# Fitting a helical minibinder to a PepSY domain

A binder for this site on a PepSY domain-containing protein from Bdellovibrionota had to cope with two kinds of surface. The strands presented glutamates interspersed with lysines, while a neighbouring loop offered a leucine, threonines and exposed backbone. Charged and polar groups are already well served by water, so a partner has to repay the cost of displacing it.

Target sequence: MKKVIIGSLLFASSLALAAKSADMASKFVPNSKVVHETSKEVKMQTDHGSLIDIEFGMDGAFNEASGTNVDKDVFNPPDKMLTLKDAVAAAKKAGKNPVGKWSLEKGTLTGWAYEFQGFENGKEMEYVIDAKSGELKKAKKD

Starting minibinder, 90 residues: SEEEEELLRLVRRAMARRYRRIKRRVREKKEEKGLSDEEAQELLERKAEELFEEAVEEFLAIKGIDDPDDPEAQRIRERLARIMRRIVRQ

Backbone model:
């Protein structure tokens, strides 16, 4: 108990925290490599050449992720959230077709959500999918 | 109430985090699309308003308030507006 508390209270050096964040990011994005890392941000390069950006809070907790290729990117978030693939499938089940960029972040009060881009009738759309239930929460012109 | 104040603290942190992300994304889009300073500012203000309205909607849902014309809903909106203005000024 004291060893765990002491380690937490010391908030490991910036280098150690960056290494921990990079280890976590590597688990979230399989078959990738770290191409940039700080204590707050890790960039992963996927095996298809895209970048996935992962941000961490001051306490080292996962804060958000984003990518640019919703069709090929792989992201496996923590805390029993839907994978990117399953969130995309949930959007499609709701009649929405994500394209391009995506993000995952905590909503203001209601928990985690994926945000997708899409097109309907020639108009850019934003889709919001609850990251745990897969419910389509919003579909708005962007 | 103590519960409402705790909820407001959570909202303030979440709105601040999301506003920083919006600023970053607008900056990236400005560079990508060659937006003018005025165009980027207009986009930022639109996204900030969307963030604010989302926070209001979520807060009212948690409080169980369905009628946006309810005086309590208006009071909550005013408090969240003050919080948003502080965040934008940072």
């Amino acid at each position: 108990m004291k060893k765990v508390i002491i380690g937490s209270l010391l908030f490991a050096s910036s280098l150690a925290l960056a290494a921990k964040s990079a280890d976590m990011a590597s688990k979230f994005v399989p078959n990738s490599k770290v191409v940039h890392e700080t204590s707050k941000e890790v960039k992963m390069q996927t095996d298809h050449g895209s970048l996935i950006d992962i941000e961490f809070g001051m306490d080292g907790a996962f804060n958000e992720a984003s990518g640019t290729n919703v069709d090929k990117d792989v992201f496996n978030p923590p805390d029993k959230m839907l994978t990117l693939k399953d969130a995309v499938a949930a959007a499609k089940k709701a009649g929405k077709n994500p394209v391009g960029k995506w993000s995952l972040e905590k909503g203001t009060l209601t928990g985690w959500a994926y945000e997708f881009q899409g097109f309907e009738n020639g108009k850019e759309m934003e889709y919001v999918i609850d990251a745990k239930s897969g419910e389509l929460k919003k579909a708005k012109k962007d | 109430s103590e519960e409402e104040e705790e909820l407001l603290r959570l909202v303030r942190r979440a709105m601040a985090r999301r506003y920083r992300r919006i600023k970053r994304r607008v900056r990236e889009k400005k560079e990508e699309k060659g937006l003018s300073d005025e165009e980027a500012q207009e986009l930022l203000e639109r996204k900030a308003e969307e963030l604010f309205e989302e926070a209001v909607e979520e807060f009212l849902a948690i409080k169980g308030i369905d009628d946006p014309d309810d005086p309590e809903a208006q009071r909550i909106r005013e408090r969240l507006a003050r919080i948003m203005r502080r965040i934008v000024r940072q």

All structures and binding effects here were computed rather than measured. A script chose the mutations, and each variant was built on the current lead and compared with it. Mutations always refer to the binder, which faced the target with its first two helices.

## 1. R25A

R25A, in helix 1, was expected to reduce affinity. The arginine had hydrogen-bonded to target S103 and formed a salt bridge with target E115. Alanine can do neither, which probably explains the setback, although the variant could not be placed reliably on the target. The starting design remained the current lead.

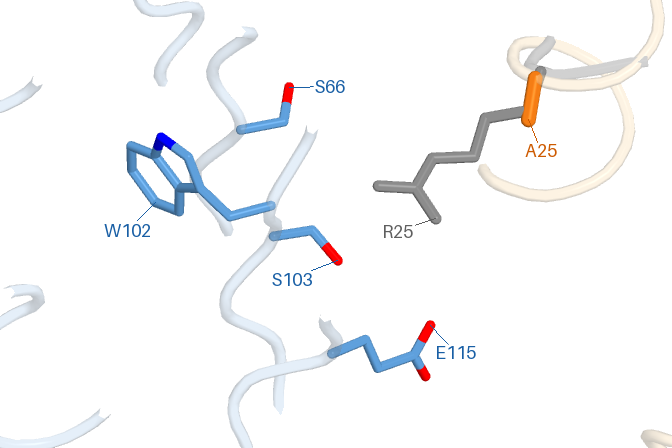
R25A beside target S66, W102, S103 and E115, with the old side chain gray, the new one orange and target residues blue. Throughout, dashed lines are the polar contacts of just the one model drawn; some don't hold up in repeat predictions, and the text doesn't count them.

## 2. R46Q and E54H

The helix 2 pair R46Q and E54H underperformed in silico and was dropped. Binder R46 had only grazed target D142, as had binder E54 with target K138. No dependable pose emerged, and such marginal contacts did little to explain the result.

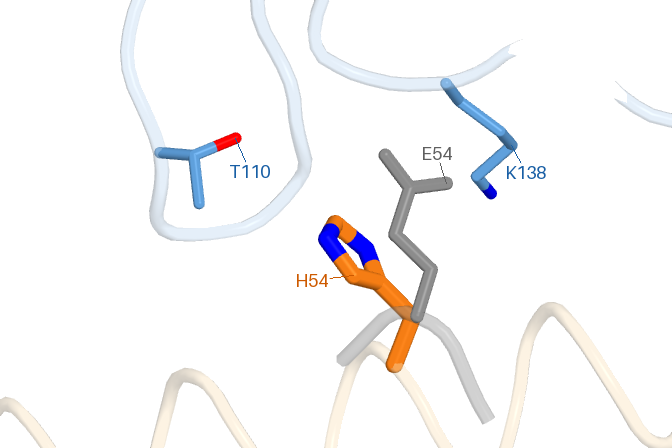
E54H near target T110 and K138.

## 3. A14G

A14G, in helix 1, was expected to enhance affinity greatly, and became the current lead. Alanine had rested against target T108, whereas glycine hardly reached it. Meanwhile, binder R18 gained packing against T108, binder R17 a hydrogen bond to the target G107 backbone, and binder R25 a salt bridge with target E105. Binder E58 lost its packing against target T110. Glycine usually costs helix stability, but removing the methyl group may have let this helix settle better against the loop.

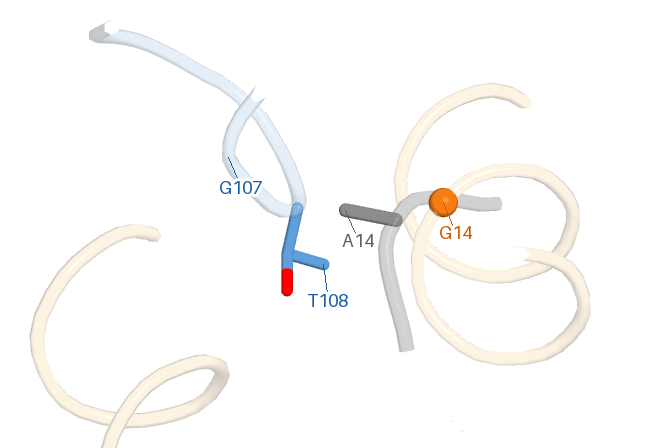
A14G beside target G107 and T108.

## 4. G14K, R18F and K47E

Together, G14K, R18F and K47E underperformed badly in silico and were discarded. Binder R18 had lain against target G107 and T108, hydrogen-bonding to the latter, and K47 in helix 2 had paired with target E126 and D142. With no credible pose, crowding at position 14, the missing hydrogen-bond donor and charge repulsion at 47 were all possible causes.

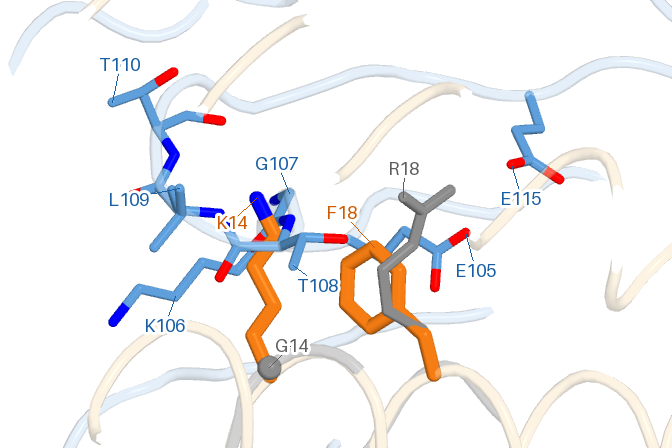
R18F and G14K overlaid on the earlier pose, with target E105 through T110 and E115.

## 5. E50P

A large reduction in affinity was predicted for E50P, which was not kept. Binder E50 had formed a salt bridge with target K140, despite lying near the like charge of target E126. Proline removes that bridge and lacks the amide hydrogen that a helix relies on. It may have distorted helix 2, though the modelled complex was too uncertain to tell.

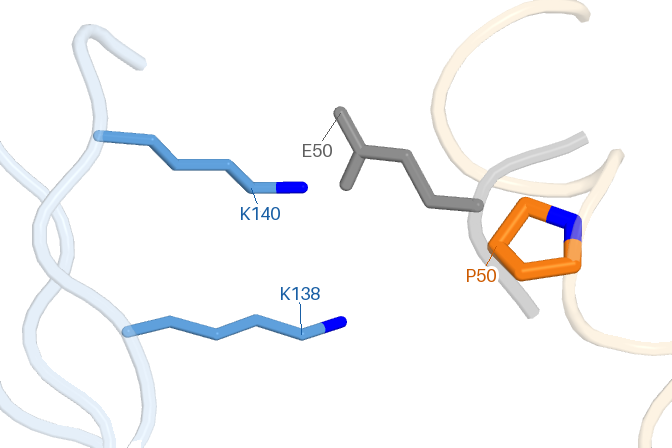
E50P near target K138 and K140.

## 6. R21Q, L51A and E54R

The variant carrying R21Q, L51A and E54R fell far short of the current lead in silico and was set aside. In helix 1, R21 had bridged to target E64 and E105. In helix 2, L51 had skimmed target T108 and E54 had lacked a steady partner. The variant had no reliable placement, and no single mutation could be blamed.

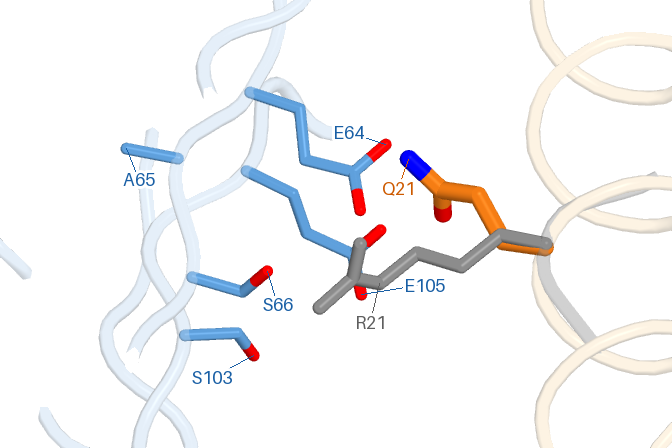
R21Q overlaid on the earlier pose, near target E64, S103 and E105.

## 7. G14E, R25Y and L51M

Combining G14E, R25Y and L51M was expected to reduce affinity sharply, so the current lead stood. Binder G14 and L51 had both lightly touched target T108, and tyrosine could not reproduce the salt bridges from binder R25 to target E105 and E115. Lost positive charge and added bulk beside the loop were plausible causes, with no trustworthy pose to confirm either.

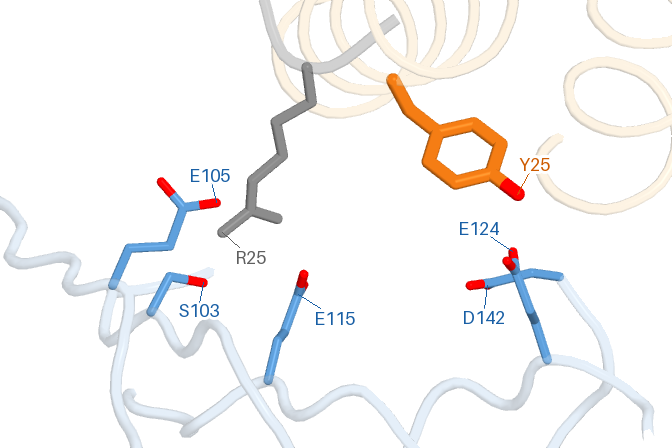
R25Y among target S103, E105, E115, E124 and D142.

## 8. G14R, R21A and F59Y

With G14R, R21A and F59Y, the binder underperformed by a wide margin in silico, and none was retained. The mutations put a long side chain near target T108, removed the charge facing target E64 and E105, and added a hydroxyl to the helix 2 ring that had rested on target L109. The pose was unresolved and their effects could not be separated.

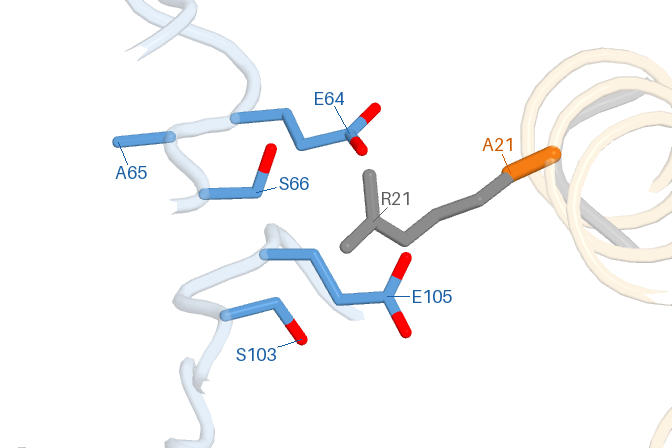
R21A overlaid on the earlier pose, near target E64, S103 and E105.

## 9. A55V

A55V, in helix 2, was expected to reduce affinity and was left behind. Valine packed against target T108, as alanine had. Binder E58 traded its hydrogen bond to the target T110 backbone for packing and a side-chain hydrogen bond there, while binder R17 lost its bond to the target G107 backbone. The branched side chain may have nudged the binder out of register with the loop.

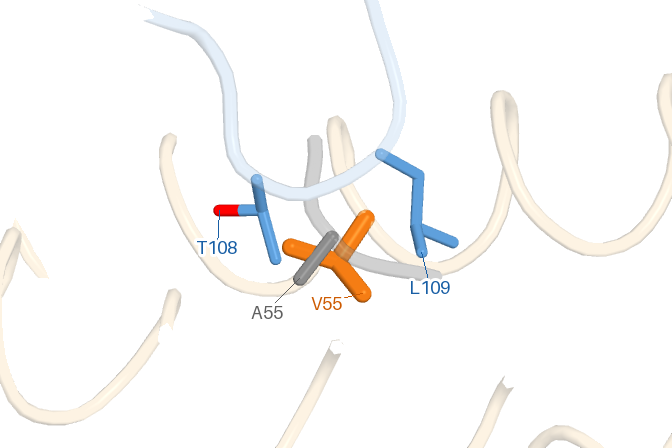
A55V beside target T108 and L109.

## 10. E58D

E58D, in helix 2, underperformed in silico and was not adopted. Glutamate had hydrogen-bonded to the backbone of target L109 and T110, but aspartate kept only the packing against L109. Target T108 also lost its hydrogen bond from binder R18 and its packing with binder A55. Since the charge was unchanged, shorter reach was the likely problem.

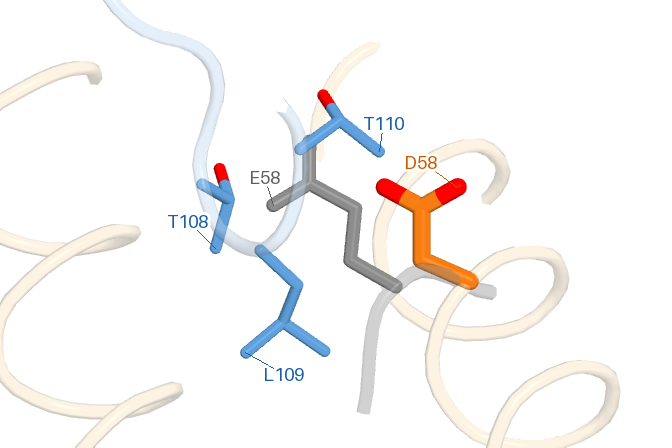
E58D beside target T108, L109 and T110.

## 11. L10R and R25K

The helix 1 mutations L10R and R25K outperformed the current lead in silico and were carried forward. Leucine had only brushed target T108 and L109, whereas R10 lay against L109 and hydrogen-bonded to its backbone. Binder K25 gave up the hydrogen bond to target S103 but preserved the bridges to target E105 and E115. A better hold on the loop may have helped, though neither mutation was tested alone.

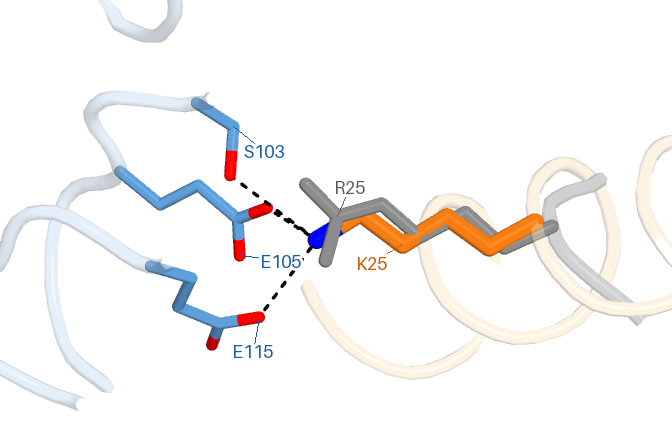
R25K with target S103, E105 and E115.

## 12. R21H, R24Y and K29Q

Predicted affinity dropped steeply with R21H, R24Y and K29Q, and this helix 1 variant was rejected. H21 hydrogen-bonded to target E55 and E64 instead of bridging to E64 and E105. Y24 left target E64 to lie against target K40, and Q29 lost the bridges to target E124 and D142. The pose shifted, bringing binder E28 near the like charge of target E41 and separating binder K25 from target E115 and binder E32 from target K101. Removing so much positive charge at once probably unsettled the helix on the acidic strands.

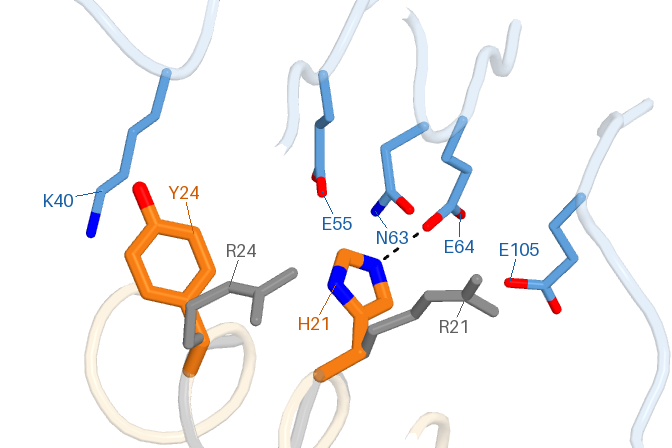
R21H and R24Y near target K40, E55, E64 and E105, with the old binder overlaid on the new pose.

## 13. E32Y and E50Q

E32Y in helix 1 and E50Q in helix 2 were together expected to reduce affinity, and neither was kept. Binder E32 had paired with target K101, but tyrosine found no steady partner. Q50 escaped the like charge of target E126, yet lost the bridge to target K140 and scarcely met target D142, which also parted from binder K29. Pairing with the target's lysines may have been worth some repulsion.

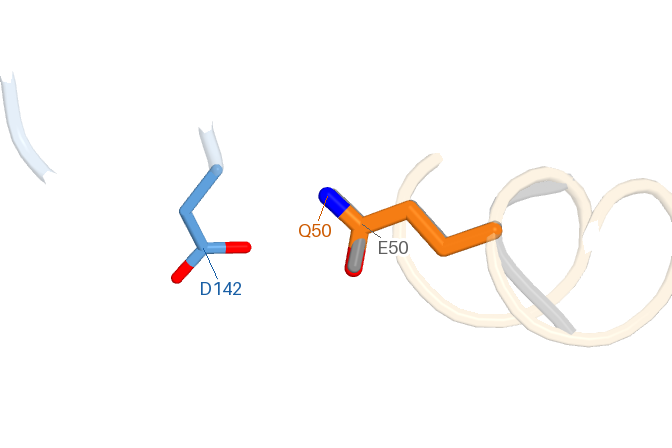
E50Q near target D142, with the old binder overlaid on the new pose.

## 14. R10K and E50H

R10K with E50H underperformed severely in silico, leaving the current lead in place. Binder K10 merely skimmed the loop, without arginine's packing and backbone hydrogen bond at target L109, and H50 no longer bridged to target K140. Binder K29, K33 and K47 also lost bridges to target D142, E124 and E126, respectively. The damage appeared to be spread across the interface.

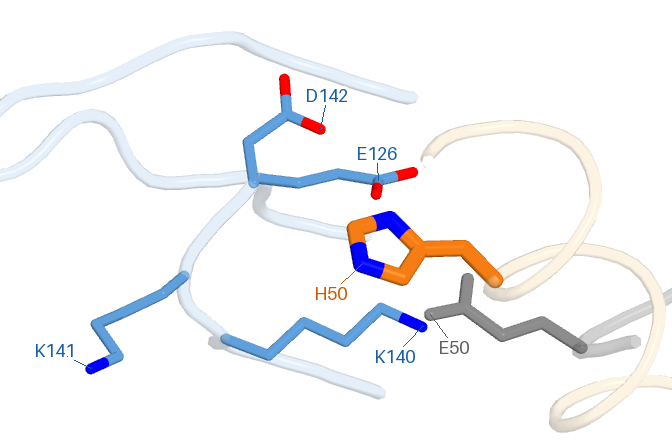
E50H near target E126, K140, K141 and D142.

## 15. R13V and R21I

R13V and R21I, both in helix 1, were expected to enhance affinity, and this variant became the current lead. Position 13 had no steady target contact before or after. I21 gave up the salt bridges to target E64 and E105 and kept only packing against E64. The contacts did not explain the gain, although a compact nonpolar side chain might cost less to immobilize and remove from water than arginine.

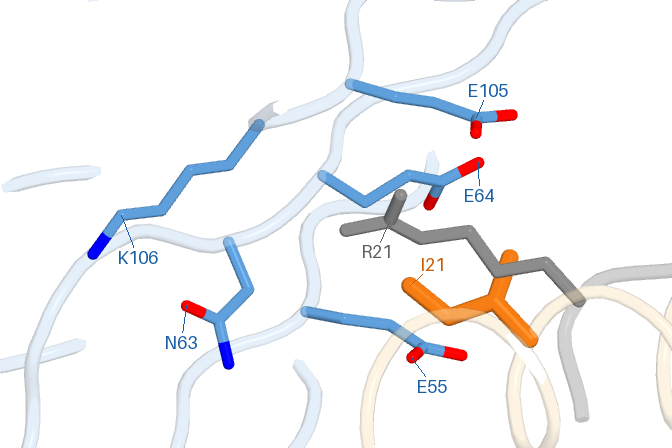
R21I among target E55, N63, E64, E105 and K106.

## 16. L43R, E54D and E58Q

The helix 2 set L43R, E54D and E58Q outperformed the current lead in silico and replaced it. Leucine had lacked a steady partner, but R43 engaged the target's terminal D142 through packing, a salt bridge and a backbone hydrogen bond. D54 preserved the bridge to target K138. Q58 kept the packing and backbone hydrogen bond at target L109 and added packing against T110.

Elsewhere, binder R18 exchanged its hydrogen bond to target T108 for a bridge to target E105, binder R10 lost its bond to the L109 backbone, and binder R17 left target N63. The new attachment at D142 was an appealing explanation, but was never isolated.

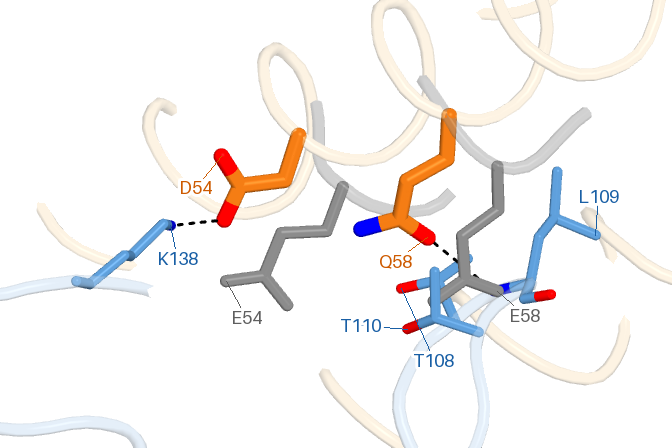
E58Q and E54D with target T108, L109, T110 and K138.

## 17. Q58L

Q58L was expected to reduce affinity greatly and was discarded. Glutamine had packed against target L109 and T110 while hydrogen-bonding to the L109 backbone. Leucine offers bulk without a polar tip, and it yielded no convincing pose. Taken with E58D, this suggested that the position needed both reach and hydrogen bonding.

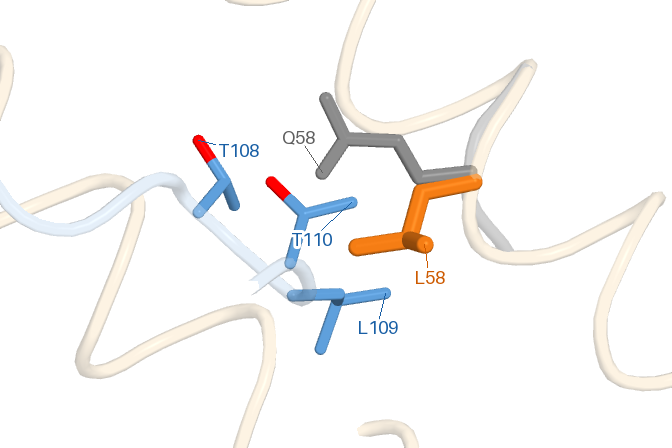
Q58L overlaid on the earlier pose, beside target T108, L109 and T110.

## 18. L7V and E42A

L7V in helix 1, together with E42A in helix 2, underperformed in silico and was not retained. Valine still touched target L109, but binder F59 lost its packing there. Position 42 had no steady target contact in either form. A looser hydrophobic cluster was a reasonable inference, although an indirect effect of E42A could not be excluded.

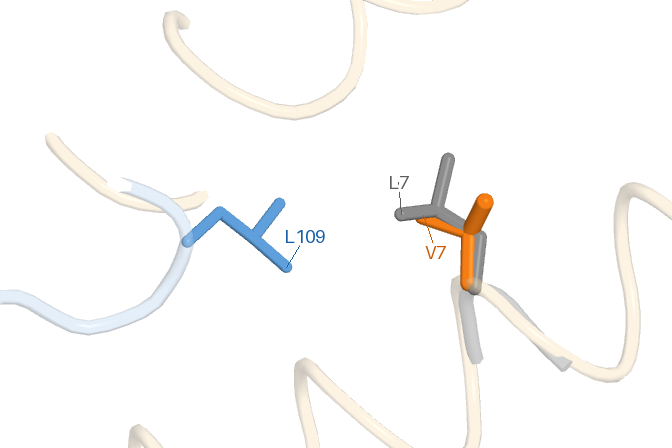
L7V beside target L109.

## What this target wants from a binder

The best design was variant 16, which carried L10R, R13V, A14G, R21I, R25K, L43R, E54D and E58Q. It far outperformed the starting design in silico, and its interface was predicted with confidence.

Final sequence: SEEEEELLRRVRVGMARRYRIIKRKVREKKEEKGLSDEEAQERLERKAEELFEDAVEQFLAIKGIDDPDDPEAQRIRERLARIMRRIVRQ

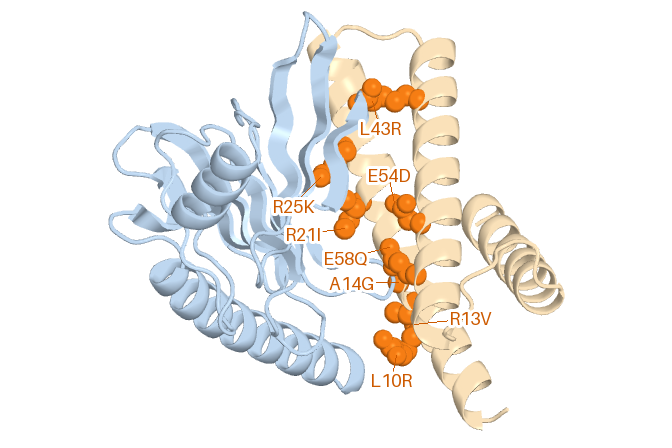
The final complex, with the target pale blue, the binder pale orange and side chains that differ from the start shown as orange spheres.

At the loop, the predictions favored surrounding target L109 with binder L7, V11, F59 and I62, joined by R10, while binder R17 and R18 hydrogen-bonded to the nearby target backbone. Single mutations gave the clearest preferences: glycine over alanine at binder position 14, alanine over valine at 55, and a polar side chain as long as glutamate or glutamine at 58.

Across the rest of the site, the predictions favored matching charges locally. Binder position 25 suited arginine or lysine opposite target E105 and E115. Binder R20 and R24 met target E55 and E64, binder K29 and K33 met target E124, and binder R43 and K47 met target D142. In the other direction, binder E32, E50 and D54 paired with target K101, K140 and K138. Not every salt bridge was needed, since isoleucine served at binder position 21 when accompanied by R13V.

The predictions argued against adding bulk beside target T108, shortening binder residue 58 or making it nonpolar, placing proline within helix 2, and stripping several target-facing positive charges from helix 1 at once.